Side-chain swaps in a nanobody against an ArsR family regulator

The target was an ArsR family transcriptional regulator from Thermoprotei, possibly a single domain of it: MTSNIKKDFIERVLSSPGRYRVLKYLLINGGGNINKISRELDLSYSLVKKYLEEMISVGIVEEIRLGRTRYFTPVWTDPRLRILKELIDSEREE

The starting nanobody, numbered sequentially along its chain, was: QVQLQESGGGLVQAGGSLRVSCAASGRTFGIYAMAWFRQAPGKEREFLAAMDWVGNPFYGDSVRGRFTISRDYAKNSVDLQLDGLRPEDTAVYYCAAYPSSRNRRRGIADAYWGQGTQVTVSS

Backbone model:
């Protein structure tokens, strides 16, 4: 199950409009808090929170506490994020 | 391994402006975000603004519209422009740098901190 979960996570992100939109937002904007992401993507707070927690658990997002604010940012050193960023950029150029 | 040096604090009259700067040196490659906080006597340290790796700003609710965070690439610094200052803005202003690590959840205890710069606003 462990290796399938890792494979399934990439497939899950790419086949989930909500998860993809959240990850793409972070890759383009560099980060955000749940409220800002929820507003800009028109997704519920709980859904954005769920997606961010999933991304933290697989190591592609970090949470930084800035006082009482929870700020979420991509793990830019993760090679999976570099590949995904290149794919996103490639799609936008076609 | 990261040293932070704040500057630009001082005494200013109410309604005035100041720019505080935070220069980072040492092993800065792994810094994901830099932030400004302040702490008045007897109060908790308060988040003001942050700038992430890519240069995007993020503001705390209490200072939206009055303070502006920016990056000076020539000086390798993150600056906070303080406009419309009021006596209640009197505090020590602190810079923080949040390094990358395997820990995906970071708080104040995980940051590098500067020594702070005093901002005093007279009425």
């Amino acid at each position: 199950m462990t290796s399938n979960i890792k494979k399934d996570f990439i497939e899950r992100v790419l086949s989930s409009p909500g998860r993809y939109r959240v990850l793409k937002y972070l890759l383009i904007n560099g980060g955000g808090n749940i409220n800002k992401i929820s507003r800009e993507l028109d997704l519920s707070y709980s859904l954005v929170k769920k997606y961010l927690e999933e991304m933290i658990s697989v190591g592609i997002v970090e949470e930084i506490r800035l006082g009482r604010t929870r700020y979420f940012t991509p793990v830019w050193t993760d090679p999976r994020l570099r590949i995904l960023k290149e794919l996103i950029d490639s799609e936008r150029e076609e | 391994q990261v040293q932070l040096q704040e500057s630009g604090g001082g005494l200013v009259q109410a309604g005035g402006s100041l720019r505080v700067s935070c220069a980072a040196s040492g092993r800065t490659f792994g810094i994901y975000a830099m932030a400004w906080f302040r702490q008045a006597p007897g109060k908790e340290r308060e988040f003001l603004a942050a700038m992430d790796w890519v240069g995007n700003p993020f503001y705390g609710d209490s200072v939206r519209g009055r303070f502006t965070i920016s990056r000076d690439y020539a000086k390798n610094s993150v600056d906070l422009q303080l406009d419309g200052l009021r006596p209640e803005d009197t505090a020590v202003y602190y810079c923080a740098a949040y390094p990358s690590s395997r820990n995906r959840r970071r708080g104040i205890a995980d940051a590098y901190w500067g020594q702070g710069t005093q901002v005093t606003v007279s009425s």

Every verdict on binding here came from scoring the interface of a predicted structure, so neither structures nor outcomes were measured.

The first mutant carried I108Q, in the binder's CDR3, and predicted affinity fell. The isoleucine had only grazed the target's R65, yet with glutamine the nanobody could not be placed reliably. So faint a contact did not explain the loss.

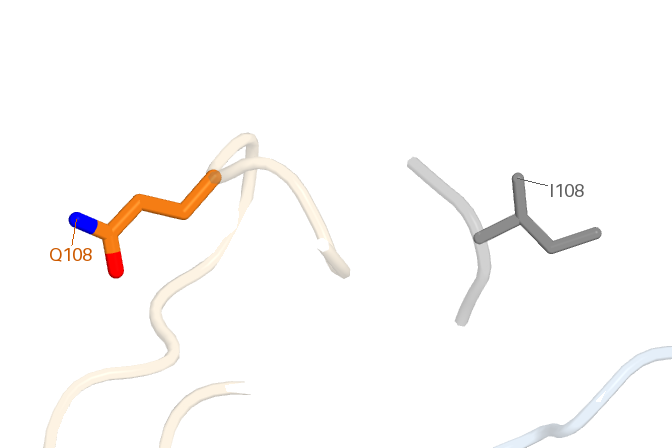
I108Q laid onto the earlier pose, with the old side chain gray and the new one orange; target residues, blue in close-ups, were too distant to draw. These views use one predicted model apiece and draw its polar contacts as dashes; the text goes by what most predictions agree on, which may be fewer bonds.

With R105F, also in CDR3, predicted affinity dropped. The arginine had formed salt bridges with the target's E53 and E63 and leaned against its I56, although it lay near the like charge of target R70. The phenylalanine version had no dependable pose, suggesting that a neutral ring was a poor substitute for a positive charge beside those acids.

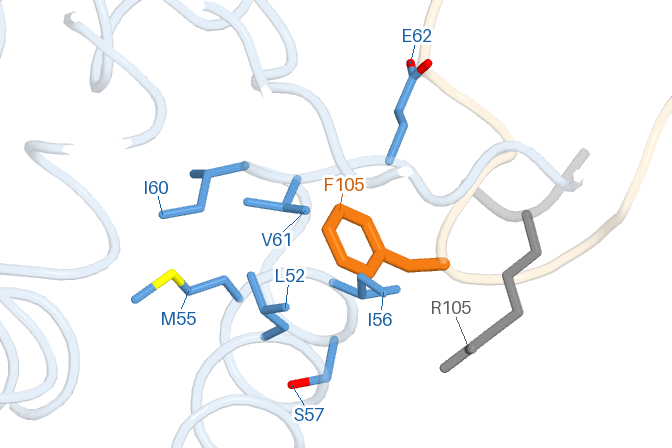
R105F laid onto the earlier pose, near target M55, I56, V61 and E62.

The CDR3 swap Y98I left predicted affinity about the same. Tyrosine had rested against the target's I64 and L66 and hydrogen bonded to the backbone of its R65. Isoleucine kept only I64, and the binder's Y32 also lost contact with target E62. A smaller hydrophobic side chain seemed adequate here, but the starting sequence remained the best design so far.

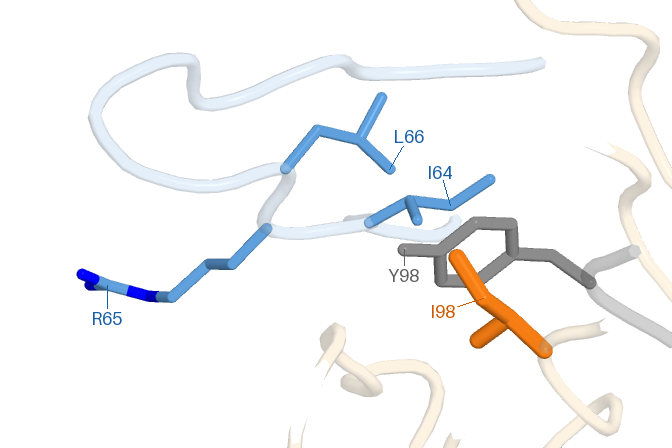
Y98I beside target I64, R65 and L66.

Next came S100K and R105N together in CDR3, and predicted affinity declined. The binder's S100 had no steady partner, whereas R105 had paired with target E53 and E63. No trustworthy pose emerged. Losing those salt bridges would fit the result of R105F, but the new lysine could also have been responsible.

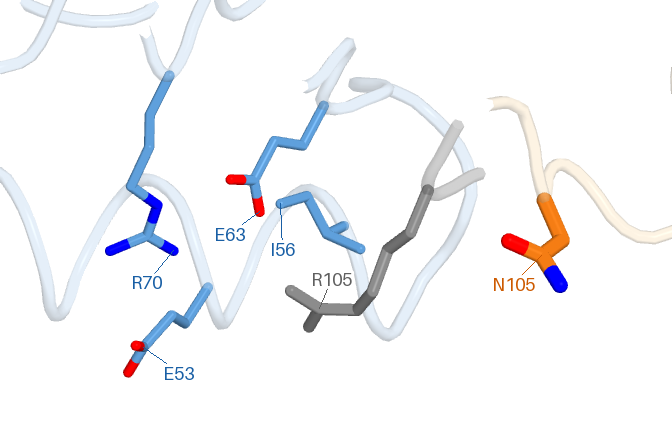
R105N with target E53, I56, E63 and R70.

Combining P57T in CDR2 with Y98N in CDR3 lowered predicted affinity. The proline had made no lasting contact, the tyrosine had covered target I64 and L66, and the mutant's placement was uncertain. Polar asparagine may have suited that greasy patch less well than tyrosine or isoleucine, or removing proline may have loosened CDR2.

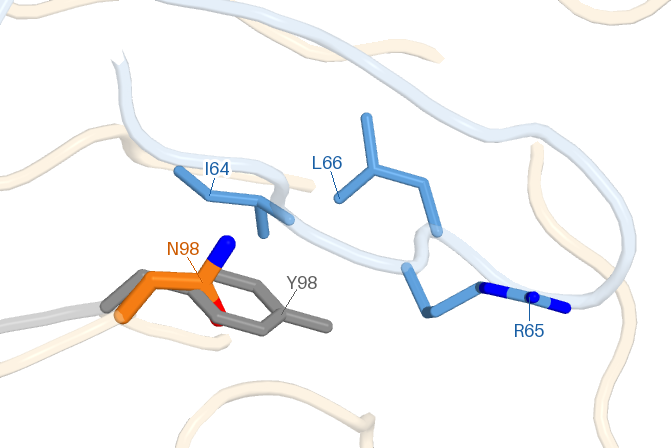
Y98N laid onto the earlier pose, beside target I64, R65 and L66.

At the end of CDR1, A35W brought a fall in predicted affinity. Alanine had just reached the target's L66, and with tryptophan no convincing pose appeared. The binder's F37, F47, F58 and Y98 already surrounded that leucine, so there was probably little room for a large ring system.

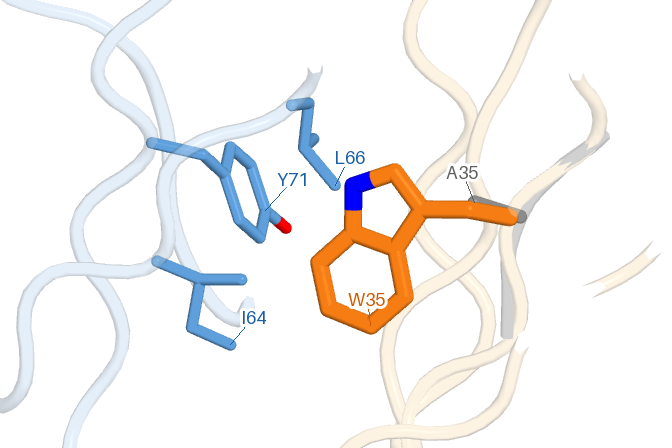
A35W laid onto the earlier pose, with target I64, L66 and Y71.

The next mutant carried Y32S in CDR1, and predicted affinity rose sharply. Tyrosine had lain against the target's E62 and V75 and hydrogen bonded to its T77. Serine instead hydrogen bonded to E62. Elsewhere, the binder's R104 gained contact with target I56 and lost its salt bridge to E62, while the bridge between binder E44 and target R68 also went. A small hydroxyl side chain plausibly served the acid better than a bulky ring and let the loops settle differently. This became the best design so far.

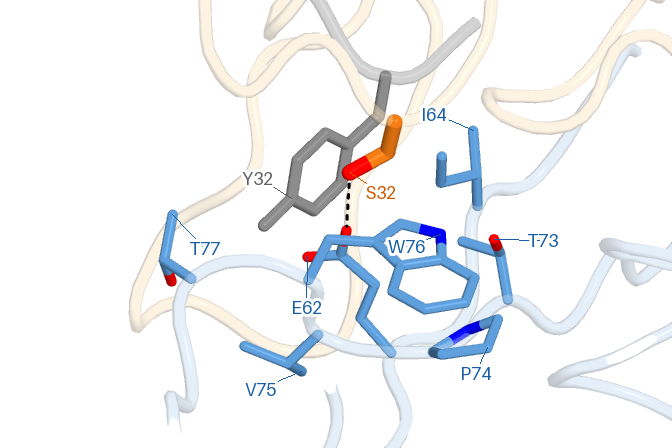
Y32S among target E62, T73, V75 and T77.

On that background, D52N in CDR2 produced a large rise in predicted affinity. Aspartate had merely brushed the target's G30, G31 and Y71. Asparagine sat against G30 and hydrogen bonded to Y71 and the backbone of target N29. The two side chains are similar in size, but the amide is neutral and can donate hydrogen bonds, which likely suited a loop offering backbone carbonyls. The binder's F29, S32 and V54 also gained contacts with target R82, T73 and N29, respectively, although binder N56 slipped off N29. The best design so far now held Y32S and D52N.

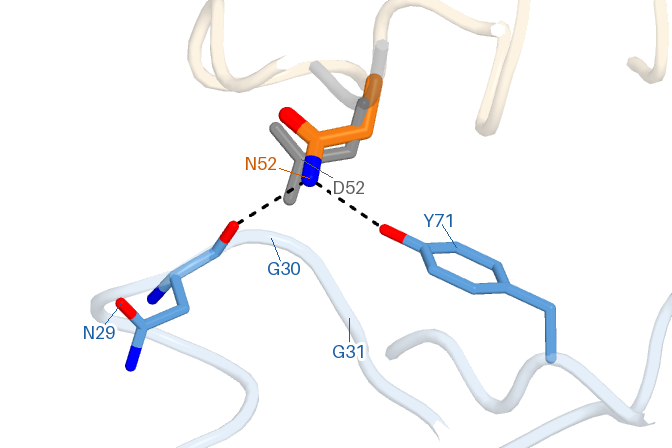
D52N beside target N29, G30, G31 and Y71.

R106Y, in CDR3, sent predicted affinity steeply down. Arginine had formed a salt bridge with the target's E62. Tyrosine hydrogen bonded to that acid, pressed against it and target I64, and preserved the backbone bonds to target E63 and R65. Those neutral contacts apparently could not replace the charge pair, though losses elsewhere, including binder F29 against target R82, may have contributed.

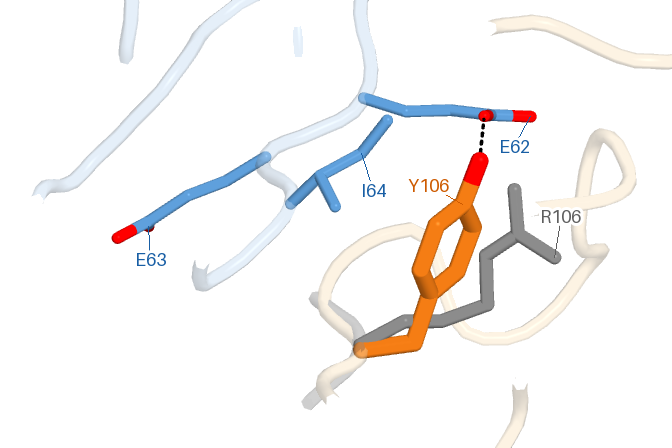
R106Y with target E62, E63 and I64.

After A33L in CDR1, predicted affinity hardly moved. Alanine had lacked a steady contact, while leucine reached the target's I64, L66 and Y71, and the binder's S32 lost touch with target T73. Extra hydrophobic contact brought no net benefit, perhaps because the patch was already well covered, and the swap was not kept.

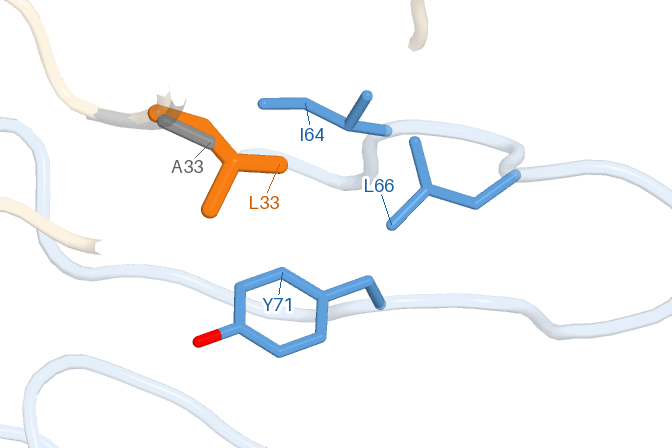
A33L facing target I64, L66 and Y71.

The CDR3 mutant G107T showed a large fall in predicted affinity. Both residues only skimmed the target's R65, so the local contacts offered no explanation. Farther away, the binder's V54 left target K85, and its S100 exchanged contact with target V75 for a hydrogen bond to E62. Glycine may have allowed a backbone shape that branched threonine resisted.

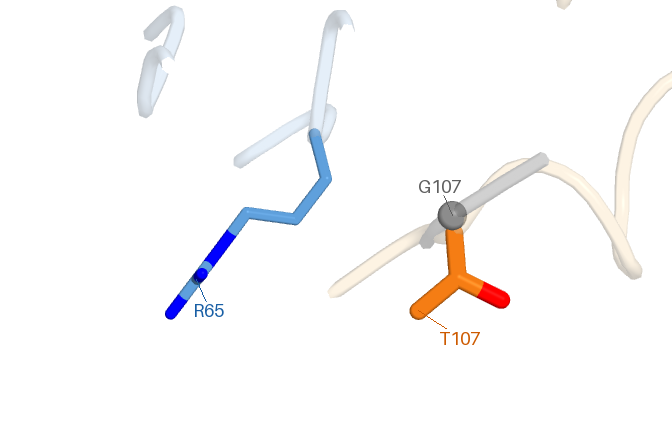
G107T next to target R65.

When N103G was made in the same loop, predicted affinity went down. Asparagine had no regular partner, and glycine came only marginally close to target E62. Other contacts rearranged: the binder's F29 moved from target R82 to W76, which binder V54 let go. Added loop flexibility was a possible cause, but the contacts did not settle the matter.

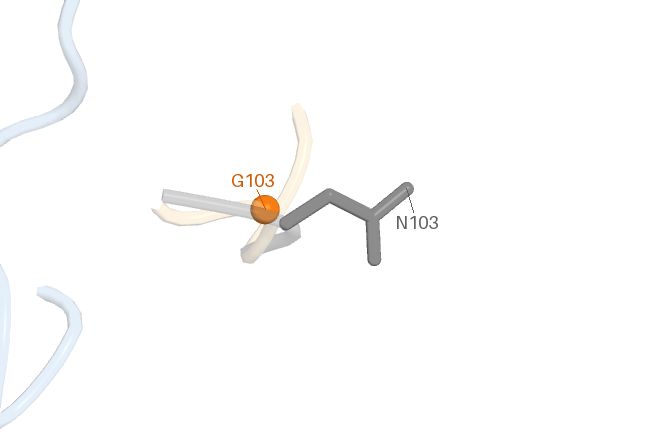
N103G, with no target residue near enough to draw.

V54I, in CDR2, reduced predicted affinity. Valine had nestled among the target's N29, G30, W76 and K85, whereas isoleucine retained just N29 and G30. The neighboring binder residue W53 gained contacts with target G30 and P74, but CDR1 and CDR3 lost some of theirs. Even one extra carbon seemed to disturb the fit.

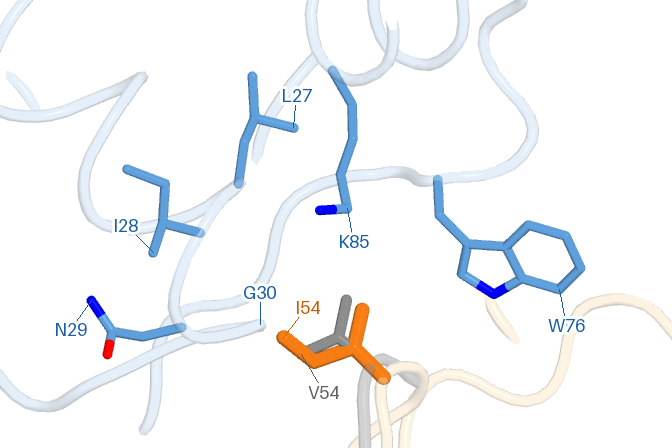
V54I among target N29, G30, W76 and K85.

With G30S in the binder's CDR1, predicted affinity fell a long way. Glycine had lightly touched target W76 and T77, while serine found no steady contact and the pose shifted. The binder's N52 switched its backbone partner from target N29 to G30, and binder F29 and S32 lost target R82 and T73. Glycine's small size or backbone freedom probably helped position this loop.

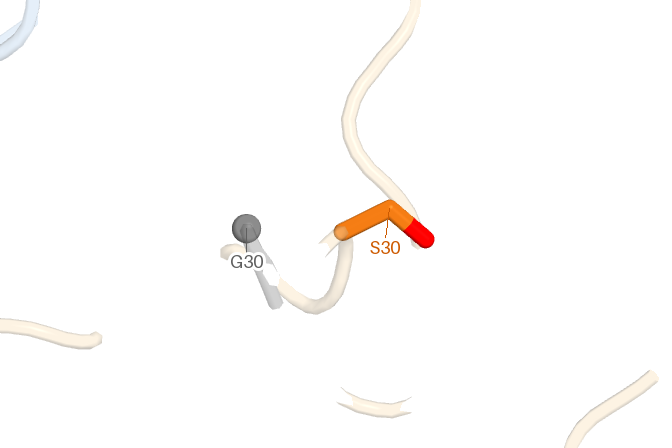
G30S with the old binder laid onto the new pose and no target residue close enough to draw.

Back in CDR3, S100Y cut predicted affinity heavily. By this stage, serine lay against the target's V75 and T77 and hydrogen bonded to the backbone of its W76. Tyrosine lost that bond and made only glancing contact with V75 and T77, while the binder's N52 lost its bond to target N29. The ring was probably too large to sit so near the target's backbone.

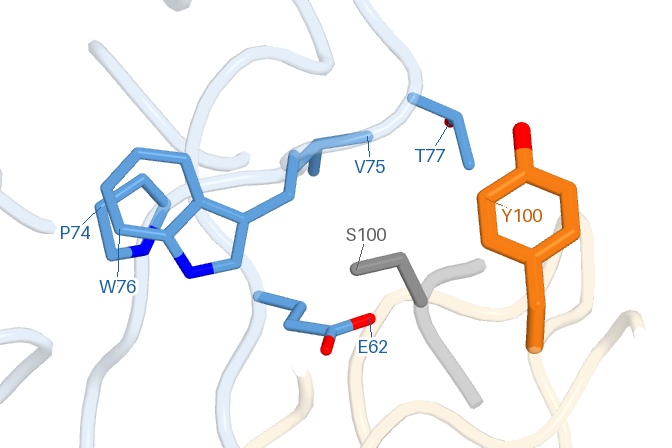
S100Y beside target V75, W76 and T77.

The CDR2 swap V54W gave a steep drop in predicted affinity. Tryptophan kept the target's W76 and K85 and reached its R82, but abandoned N29 and G30. The pose moved, and binder N52 lost its bond to target N29. Together with V54I, this suggested a valine-sized space, with a penalty that grew as the side chain did.

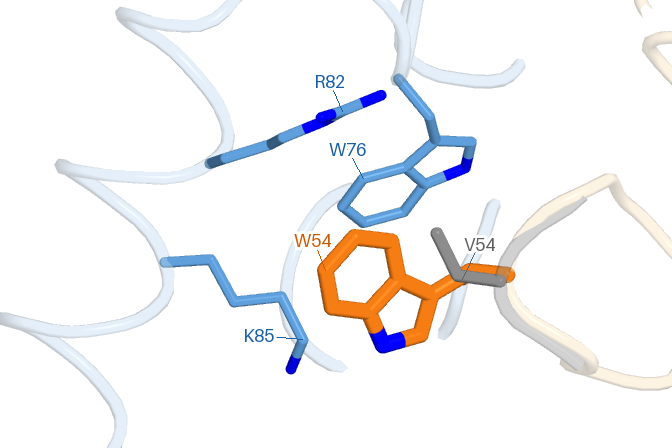
V54W near target W76, R82 and K85, with the old binder laid onto the new pose.

For F29G in CDR1, predicted affinity fell sharply. Phenylalanine had rested on the target's R82, and glycine held nothing steadily. The binder's S32, V54 and S100 also lost target T73, K85 and V75, respectively. Aromatic rings can pair favorably with arginine, and this one may have braced its own loop as well.

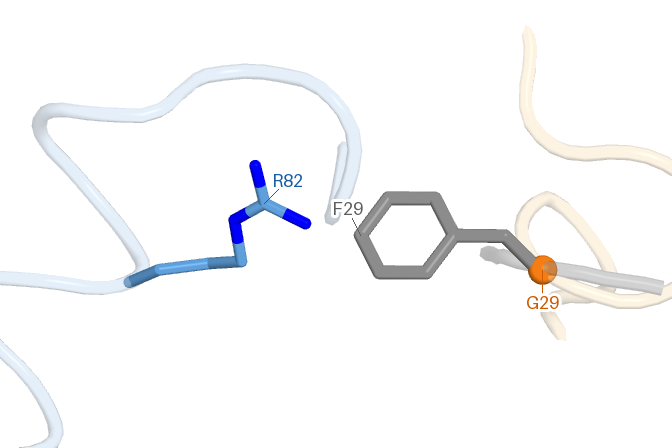
F29G with target R82.

The adjacent CDR3 swaps P99V and S100P raised predicted affinity. Position 99 scarcely met the target's E62 before or after. Proline at 100 stayed against target V75 but gave up serine's contact with T77 and its bond to the W76 backbone, and binder V54 lost target K85. The contacts therefore did not explain the gain. Moving the proline along may have set a more suitable loop shape, but neither swap was tested alone. Both joined the best design so far.

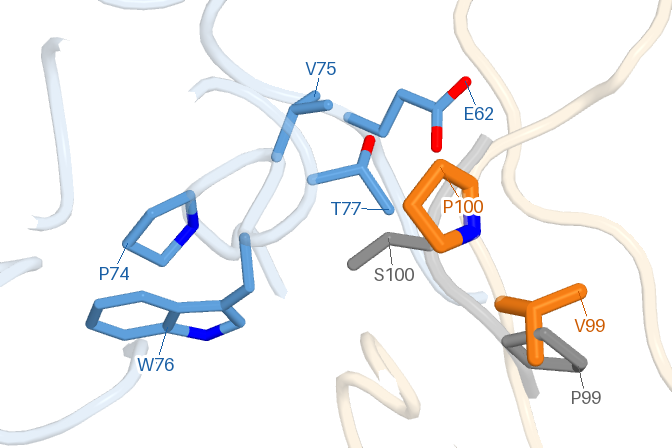
P99V and S100P near target E62, V75, W76 and T77.

With F58L in CDR2, predicted affinity held roughly level. Phenylalanine had spanned the target's L66, T69 and Y71. Leucine kept only Y71, while binder V54 regained target K85. The full ring seemed dispensable, but the swap offered no clear gain and was not carried forward.

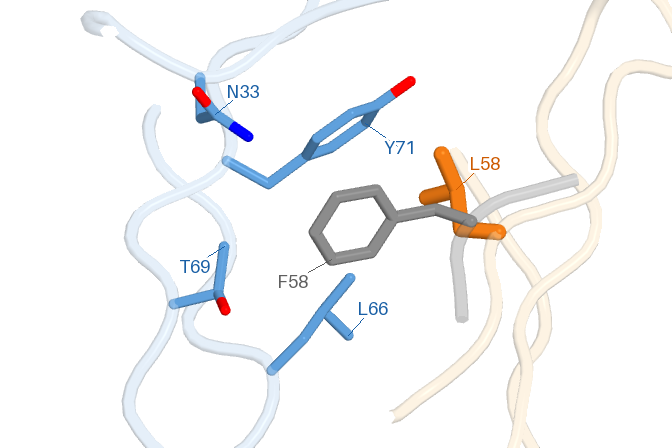
F58L beside target N33, L66, T69 and Y71.

The best design overall combined Y32S, D52N, P99V and S100P, with a confidently modelled interface and predicted affinity far above the start: QVQLQESGGGLVQAGGSLRVSCAASGRTFGISAMAWFRQAPGKEREFLAAMNWVGNPFYGDSVRGRFTISRDYAKNSVDLQLDGLRPEDTAVYYCAAYVPSRNRRRGIADAYWGQGTQVTVSS

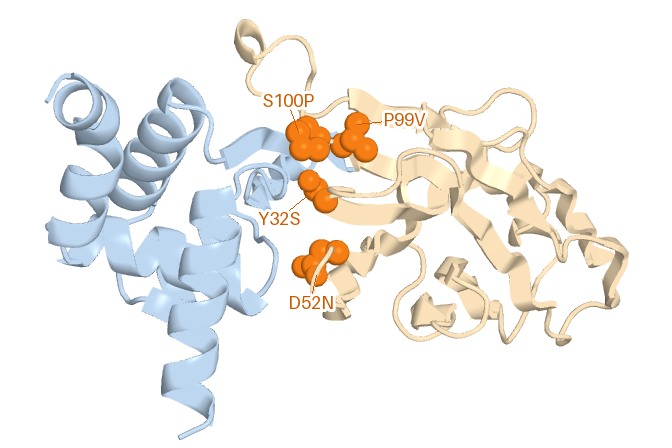
The whole final complex, with the target pale blue, the binder pale orange and the side chains changed by Y32S, D52N, P99V and S100P as orange spheres.

So what did this target want from a binder? The predictions favored hydrophobic cover over the target's I64, L66 and Y71, supplied by the binder's F37, F47, F58 and Y98, with smaller hydrophobic residues tolerated at 58 and 98. The largest predicted gains came from a small polar residue at binder position 32, which ended up against target T73, and a neutral amide at 52, bonding to target Y71 and the N29 backbone. Around the target's V75, W76 and T77, the favored binder had aromatic F29 and W53, and valine and proline together at 99 and 100. A compact valine at 54 suited the target's N29 and G30.

The predictions also favored keeping the binder's arginines at 105 and 106, with a caveat: their earlier salt bridges were not among the final contacts, where the backbones of binder S101, G107 and A109 met target E62 and E63. The swaps to avoid, on these predictions, were added bulk at binder positions 35 and 54, a large aromatic ring at 100, replacement of the glycines at 30 and 107, glycine at 29 or 103, and glutamine at 108.